The target was a 3-hydroxyacyl-[acyl-carrier-protein] dehydratase from Actinomycetes, or possibly one domain of it, with the sequence: MSAVTLLPGAEVVSLDEGAIHTRVTIDPAAPVFAGHYPHFPLLPGVFTLDAVDHAVRLHAERIGGVRTELAEVRSVRFASPVFPGDVLTVECVIKTVADGGRDVKVRCHTDREKTATLRLRYRDSG

The starting binder was a nanobody (VHH) with the sequence: QVQLQESGGGLVQPGGSLRLSCAASGDTGRPITMGWYRQSPGKQRELVATIYDDGDTLHVYSVKGRFTISRENAKNAWYLQMNSLKPEDTGVYYCHANYRGRPGSWGQGTQVTVSS

The site lay mostly on target strands. These carried E91, R107 and H109, a patch comprising V93, I94, K95 and K105, and several residues between V13 and R23. A target loop from T110 to K114 also contributed. Numbering runs sequentially along each chain and follows no antibody scheme.

All structures and effects described here were predicted computationally, and binding was never measured. At each step, a script introduced mutations into the best binder so far, termed the baseline.

## Step 1: positions 50, 52 and 54

CDR2 received T to P at position 50, Y to N at position 52 and D to N at position 54. Binder T50 had grazed target E91, Y52 had hydrogen-bonded to E91 and rested against target R107, and D54 had formed a salt bridge with target K114. Predicted affinity fell sharply, and the starting design remained the baseline. The variant could not be placed reliably, perhaps because it lost complementary polar contacts or because proline distorted the strand.

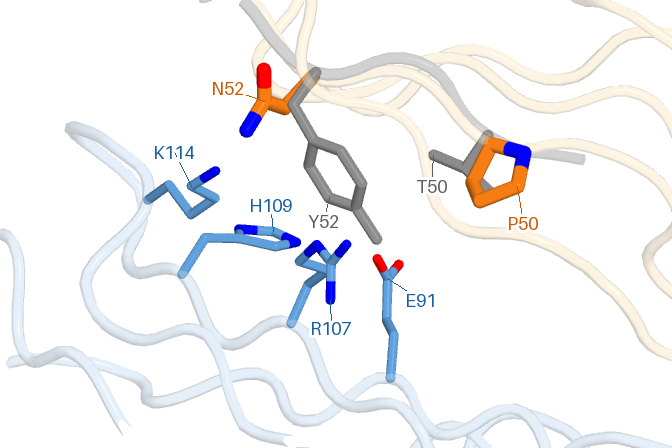
Mutations at positions 50 and 52 overlaid on the baseline pose near target E91, R107, H109 and K114, with old side chains gray, new ones orange and target residues blue. The close-ups each come from a single predicted structure, whose polar contacts are dashed; the discussion ignores those that don't recur across predictions.

## Step 2: positions 33 and 99

The mutations were T to S at position 33 in CDR1 and Y to F at position 99 in CDR3. Binder T33 had leaned on target H109, while Y99 had no lasting contact. Predicted affinity increased, and the variant became the baseline. S33 lightly touched target E91 and H109, and F99 brushed target D111. These faint contacts did not explain the gain.

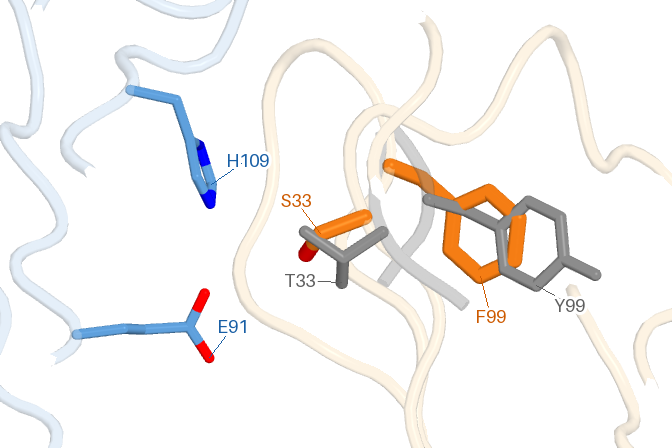
Mutations at positions 33 and 99, with target E91 and H109.

## Step 3: positions 52, 56 and 101

This step combined Y to L at position 52, D to Y at position 56 and G to L at position 101. In CDR2, Y52 had engaged target E91 and R107, and D56 had formed salt bridges with target R107 and K114. In CDR3, G101 had grazed target D111. The variant was expected to be a much weaker binder and was discarded. Its placement was uncertain, plausibly because it lacked both a hydrogen-bond donor and an acid facing two basic residues.

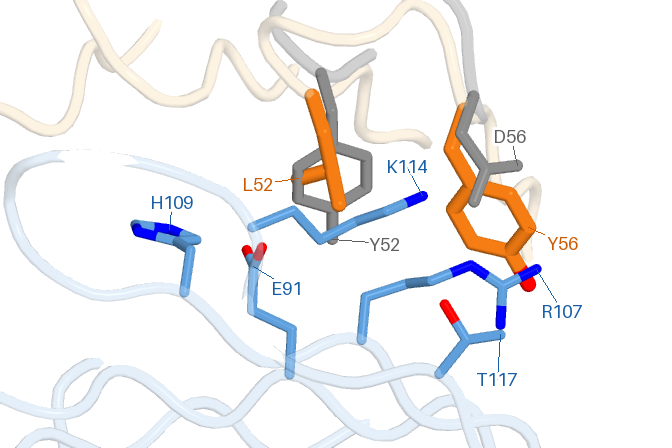
Mutations at positions 52 and 56 on the baseline pose, near target E91, R107 and K114.

## Step 4: positions 33 and 52

S to P at position 33 accompanied Y to S at position 52. Binder S33 had brushed target E91 and H109, and Y52 had hydrogen-bonded to E91 while lying against it and target R107. The pair was predicted to weaken binding, so the baseline stood. P33 packed against target H109 and S52 still met R107, but the hydrogen bond was gone. Binder I32, D56 and N98 also lost packing with target D111, R107 and H109, respectively, suggesting a generally looser fit.

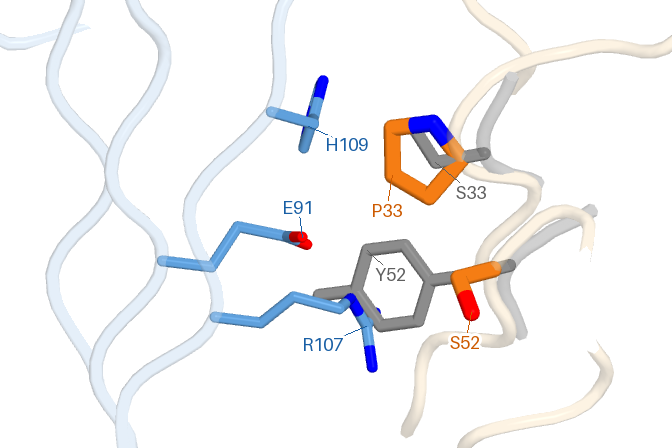
Mutations at positions 33 and 52, with target E91, R107 and H109.

## Step 5: positions 32 and 52

The binder received I to S at position 32 and Y to D at position 52. I32, in CDR1, had rested on target H109, D111 and R112, and Y52 had bonded to target E91. Predicted affinity decreased greatly, and neither mutation was kept. No dependable complex emerged. Serine offered less packing surface, and aspartate may have been repelled by target E91.

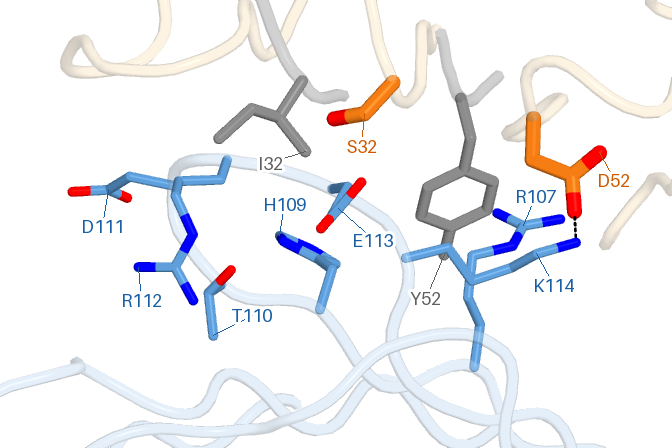
Mutations at positions 32 and 52, with target R107, H109 and the T110 to K114 loop.

## Step 6: positions 56 and 103

D to N at position 56 was paired with P to S at position 103. Binder D56 had paired with the charges of target R107 and K114, whereas P103 in CDR3 had only skimmed target R23. The mutations were expected to hurt considerably and were dropped. The binding orientation was unresolved. Asparagine preserves the size of aspartate without its charge, so lost salt bridges were a likely cause, although a more flexible CDR3 could have contributed.

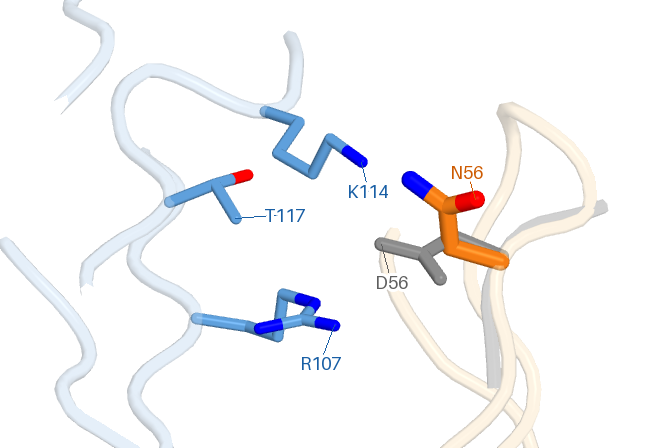
D to N at position 56 on the baseline pose, with target R107, K114 and T117.

## Step 7: positions 32 and 52

The mutations were I to V at position 32 and Y to W at position 52. Binder I32 had contacted target H109, D111 and R112, and Y52 had sat against target E91 and R107. Predicted affinity fell steeply, leaving the baseline unchanged. No reliable arrangement was found. Tryptophan is aromatic but bulkier than tyrosine and lacks its hydroxyl, so it may have fitted poorly, while valine shortened the reach toward the target loop.

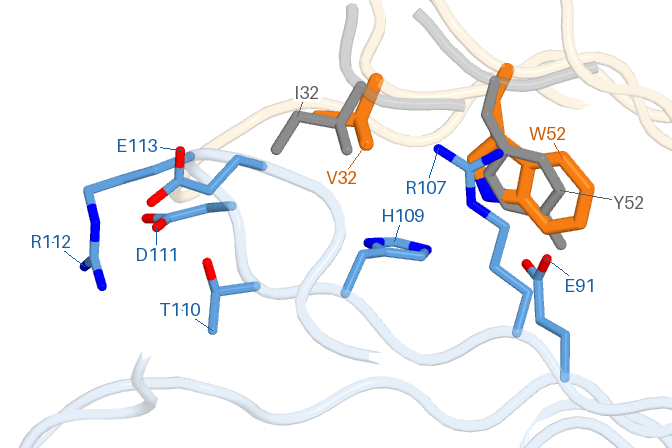
Mutations at positions 32 and 52, with target E91, R107, H109, D111 and R112.

## Step 8: positions 58 and 100

L to Y at position 58 came with R to D at position 100. L58, in CDR2, had nestled among target E91, V93, K105 and R107. R100, in CDR3, had lain against target R112 and hydrogen-bonded to its backbone. The variant was predicted to bind far more weakly and was set aside. Its contacts could not be assigned. Tyrosine may have crowded the strands, and aspartate could not replace arginine as a side-chain hydrogen-bond donor.

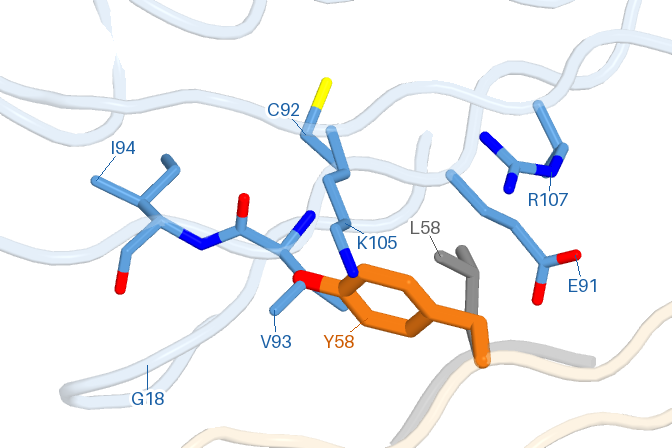
L to Y at position 58 on the baseline pose, with target E91, V93, K105 and R107.

## Step 9: positions 58 and 102

This step introduced L to M at position 58 and R to K at position 102. Binder L58 had contacted target E91, V93, K105 and R107, and R102 in CDR3 had grazed target D111. Predicted affinity rose, and both mutations entered the baseline. M58 lay against target V93, K105 and V106, while K102 made no persistent contact. Binder K64 was no longer close to target K105, so reduced charge repulsion may have helped, although neither mutation was tested alone.

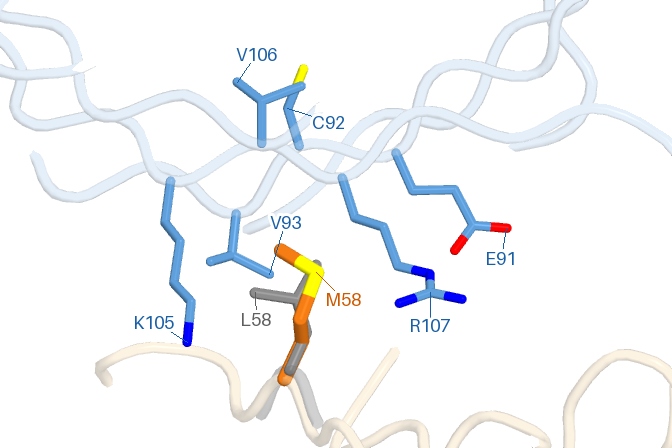
L to M at position 58, with target E91, V93, K105, V106 and R107.

## Step 10: positions 52 and 54

The mutations were Y to F at position 52 and D to N at position 54. Binder Y52 had hydrogen-bonded to target E91, and in this baseline D54 had formed salt bridges with both target R107 and K114. A large decrease in predicted affinity followed, and the pair was rejected. The complex was poorly defined. Because both mutations largely preserved shape, the missing hydroxyl, the missing charge or both were probably responsible.

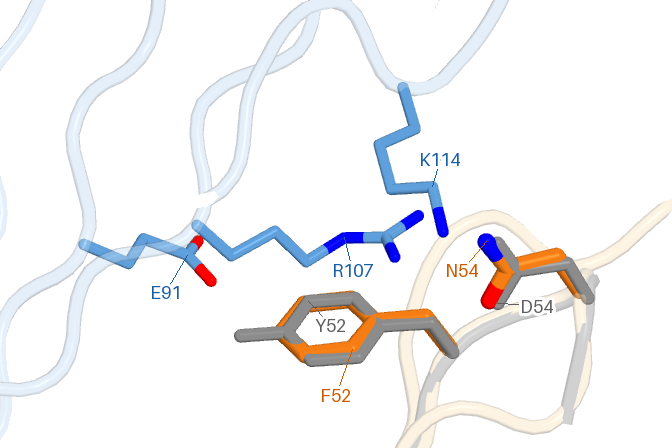
Mutations at positions 52 and 54 on the baseline pose, with target E91, R107 and K114.

## Step 11: positions 52 and 54

Y to M at position 52 and D to S at position 54 replaced the same partners of target E91, R107 and K114. They were predicted to weaken binding greatly and were not retained. The binder had no trustworthy placement, again consistent with a need for polar and charge complementarity here.

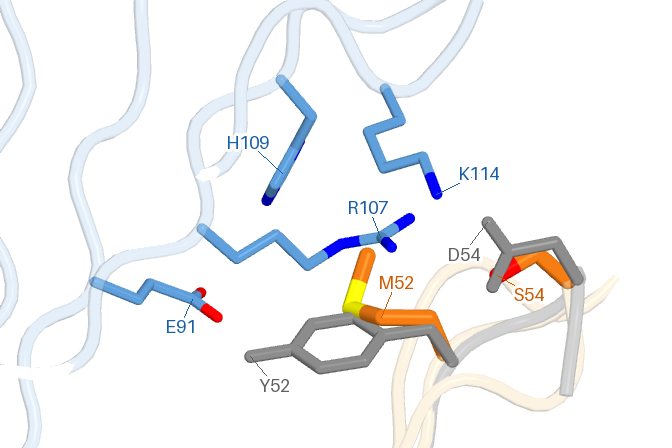
Mutations at positions 52 and 54 on the baseline pose, with target E91, R107, H109 and K114.

## Step 12: positions 31 and 58

P to V at position 31 was combined with M to L at position 58. P31, in CDR1, had made no stable contact, and M58 had touched target V93, K105 and V106. Predicted affinity fell markedly, and the baseline held. V31 likewise found no steady partner, while L58 met target V93, K105 and R107. The contacts did not account for the loss, though proline may have helped to shape CDR1.

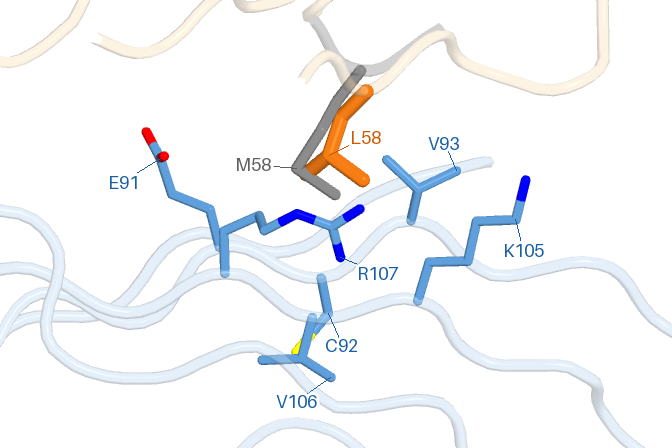
M to L at position 58, with target V93, K105, V106 and R107.

## Step 13: positions 58, 98 and 102

The binder received M to L at position 58, N to L at position 98 and K to Q at position 102. M58 had rested on target V93, K105 and V106, and neither CDR3 residue had a lasting contact. The combination was expected to hurt substantially and was discarded. L58 regained its original contacts, L98 packed against target H109 and D111, Q102 brushed D111, and binder I32 reached target E113. Added contact was therefore no guarantee of improvement, possibly because L98 shielded polar groups from water without bonding to them.

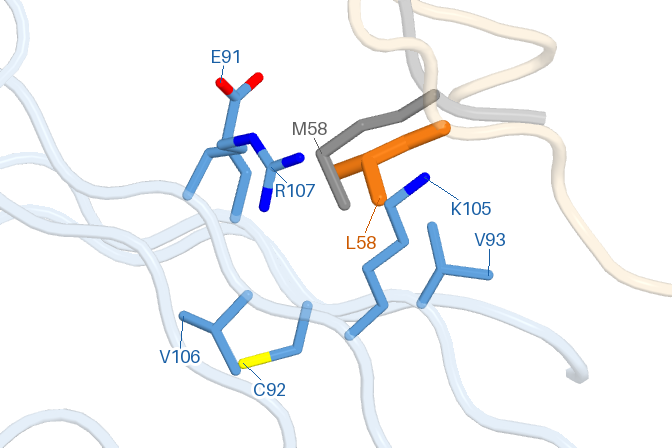
M to L at position 58, with target E91, V93, K105 and R107.

## Step 14: positions 58 and 98

M to K at position 58 accompanied N to L at position 98. Binder M58 had occupied the patch around target V93 and K105, while N98 had no regular partner. The result was expected to be a far weaker binder and was not carried forward. It could not be positioned with confidence. Lysine may have been repelled by target K105 and R107, and L98 may again have been unfavorable.

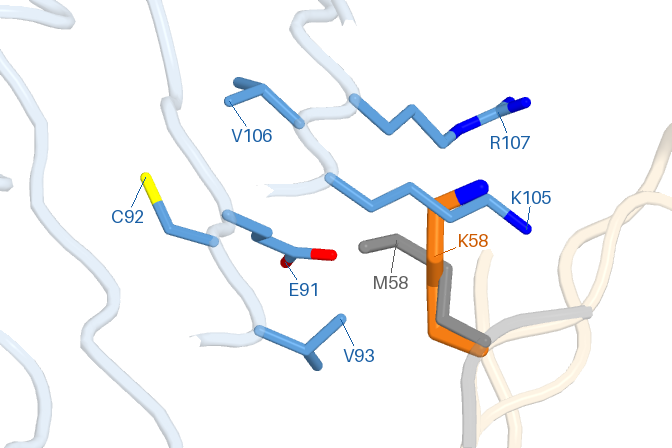
M to K at position 58 on the baseline pose, with target V93, K105 and R107.

## Step 15: positions 52 and 58

The mutations were Y to T at position 52 and M to R at position 58. Binder Y52 had engaged target E91 and R107, and M58 had contacted target V93, K105 and V106. Predicted affinity decreased sharply, so the baseline was kept. No well-defined interface remained. Threonine was probably too short to reach target E91, and arginine brought positive charge toward an already basic patch.

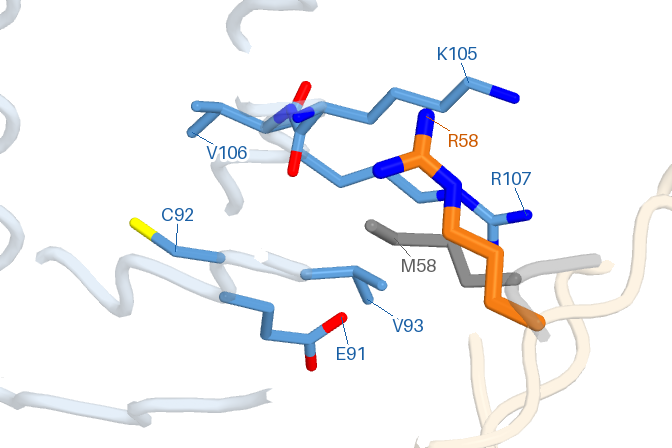
M to R at position 58, with target E91, V93, K105 and R107.

## Step 16: positions 58, 98 and 104

This step combined M to L at position 58, N to S at position 98 and G to P at position 104. Binder M58 had lain on target V93, K105 and V106, while N98 and G104 in CDR3 had no persistent contacts. The set was predicted to strengthen binding and became the baseline.

L58 contacted target E91, V93, K105 and R107, S98 grazed target H109, and P104 packed against target R23. Elsewhere, binder S33 gained a hydrogen bond to target H109, I32 reached target E113, and framework Y37 met target S14. Because L58 had also appeared in the rejected variants of steps 12 and 13, the CDR3 mutations were the likelier source of the gain, perhaps through added packing and a stiffer loop.

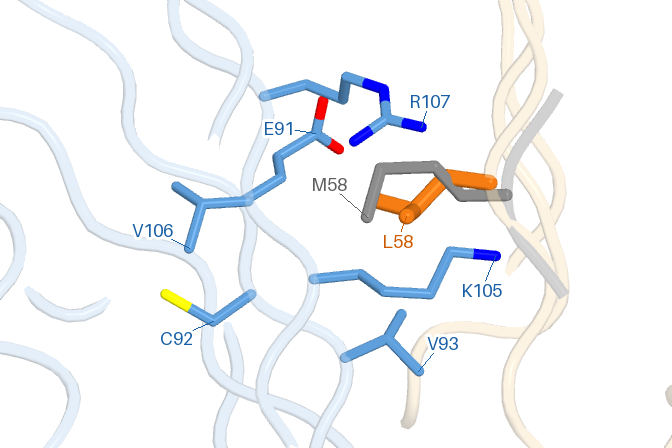
M to L at position 58, with target E91, V93, K105 and R107.

## Step 17: positions 32 and 58

I to R at position 32 was paired with L to F at position 58. Binder I32 had covered target H109 and D111 to E113, and L58 had sat among target E91, V93, K105 and R107. Predicted affinity fell greatly, and the variant was dropped. Its binding mode was uncertain. As in step 8, an aromatic ring may have been too bulky at position 58, and arginine may have fitted the target loop poorly despite the nearby acids.

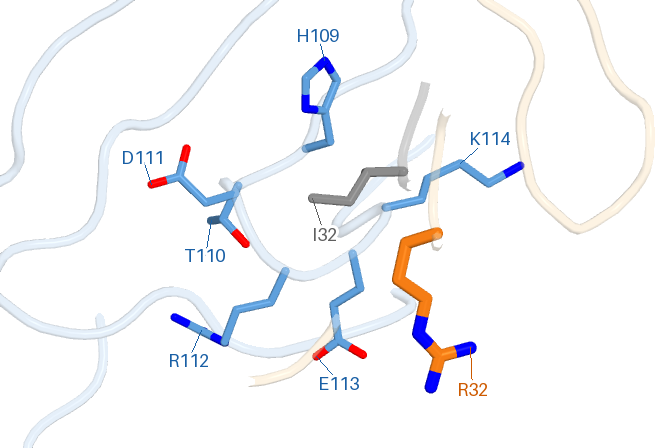
I to R at position 32, with target H109 and the T110 to K114 loop.

## Step 18: positions 101 and 104

CDR3 received G to A at position 101 and P to V at position 104. Binder G101 had formed a backbone-to-backbone hydrogen bond with target D111, and P104 had rested on target R23. The pair was expected to hurt, and the baseline stood. A101 had no steady contact, and V104 only skimmed R23. Binder Y37 lost its hydrogen bond to target E91 and Y52 its packing with target K114, although R100 gained a bond to the backbone of target R112. Glycine and proline may together have supported a loop shape suited to the site.

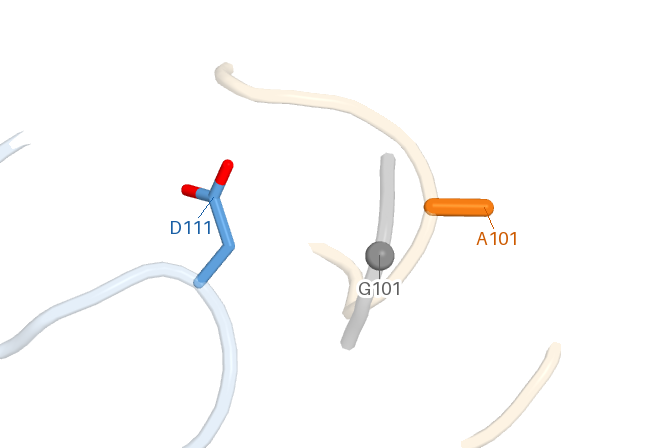
G to A at position 101, with target D111.

## Final design and site preferences

The best design arose in step 16 and was expected to be a much stronger binder than the start. Its sequence was: QVQLQESGGGLVQPGGSLRLSCAASGDTGRPISMGWYRQSPGKQRELVATIYDDGDTLHVYSVKGRFTISRENAKNAWYLQMNSLKPEDTGVYYCHASFRGKPPSWGQGTQVTVSS

It carried T to S at position 33, N to S at position 98, Y to F at position 99, R to K at position 102 and G to P at position 104. Position 58 had returned to leucine, and the interface was predicted with confidence.

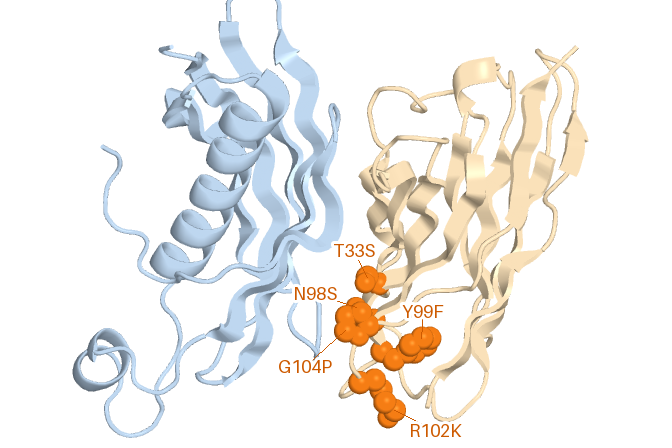
The final complex, with the target pale blue, the binder pale orange and side chains differing from the start as orange spheres.

Mutations were always made in groups, so preferences at single positions remain inferences. In CDR2, the predictions favored T50 and Y52 as hydrogen-bond partners for target E91, and acids at positions 54 and 56 facing the basic pair of target R107 and K114. Position 58 was best served by a nonaromatic hydrophobic side chain, leucine or methionine, against target V93 and K105.

In CDR1, the predictions favored I32 against the target loop and a small polar S33 bonded to target H109. In CDR3, they favored R100 against target R112, G101 for a backbone bond to target D111, and P104 against target R23. The framework also carried part of the interface, with Y37 bonded to target H21 and E91, L47 on target A19, and Y61 along target V93 to K95. Binder E46 and K64 remained near the like charges of target D16 and K105, respectively, and were never varied.

The predictions disfavored every combination that replaced binder Y52 or I32, removed the acid at position 54 or 56, placed an aromatic or basic residue at position 58, or put leucine at position 98. Overall, they favored preserving the polar center of CDR2 while adjusting the surrounding loops.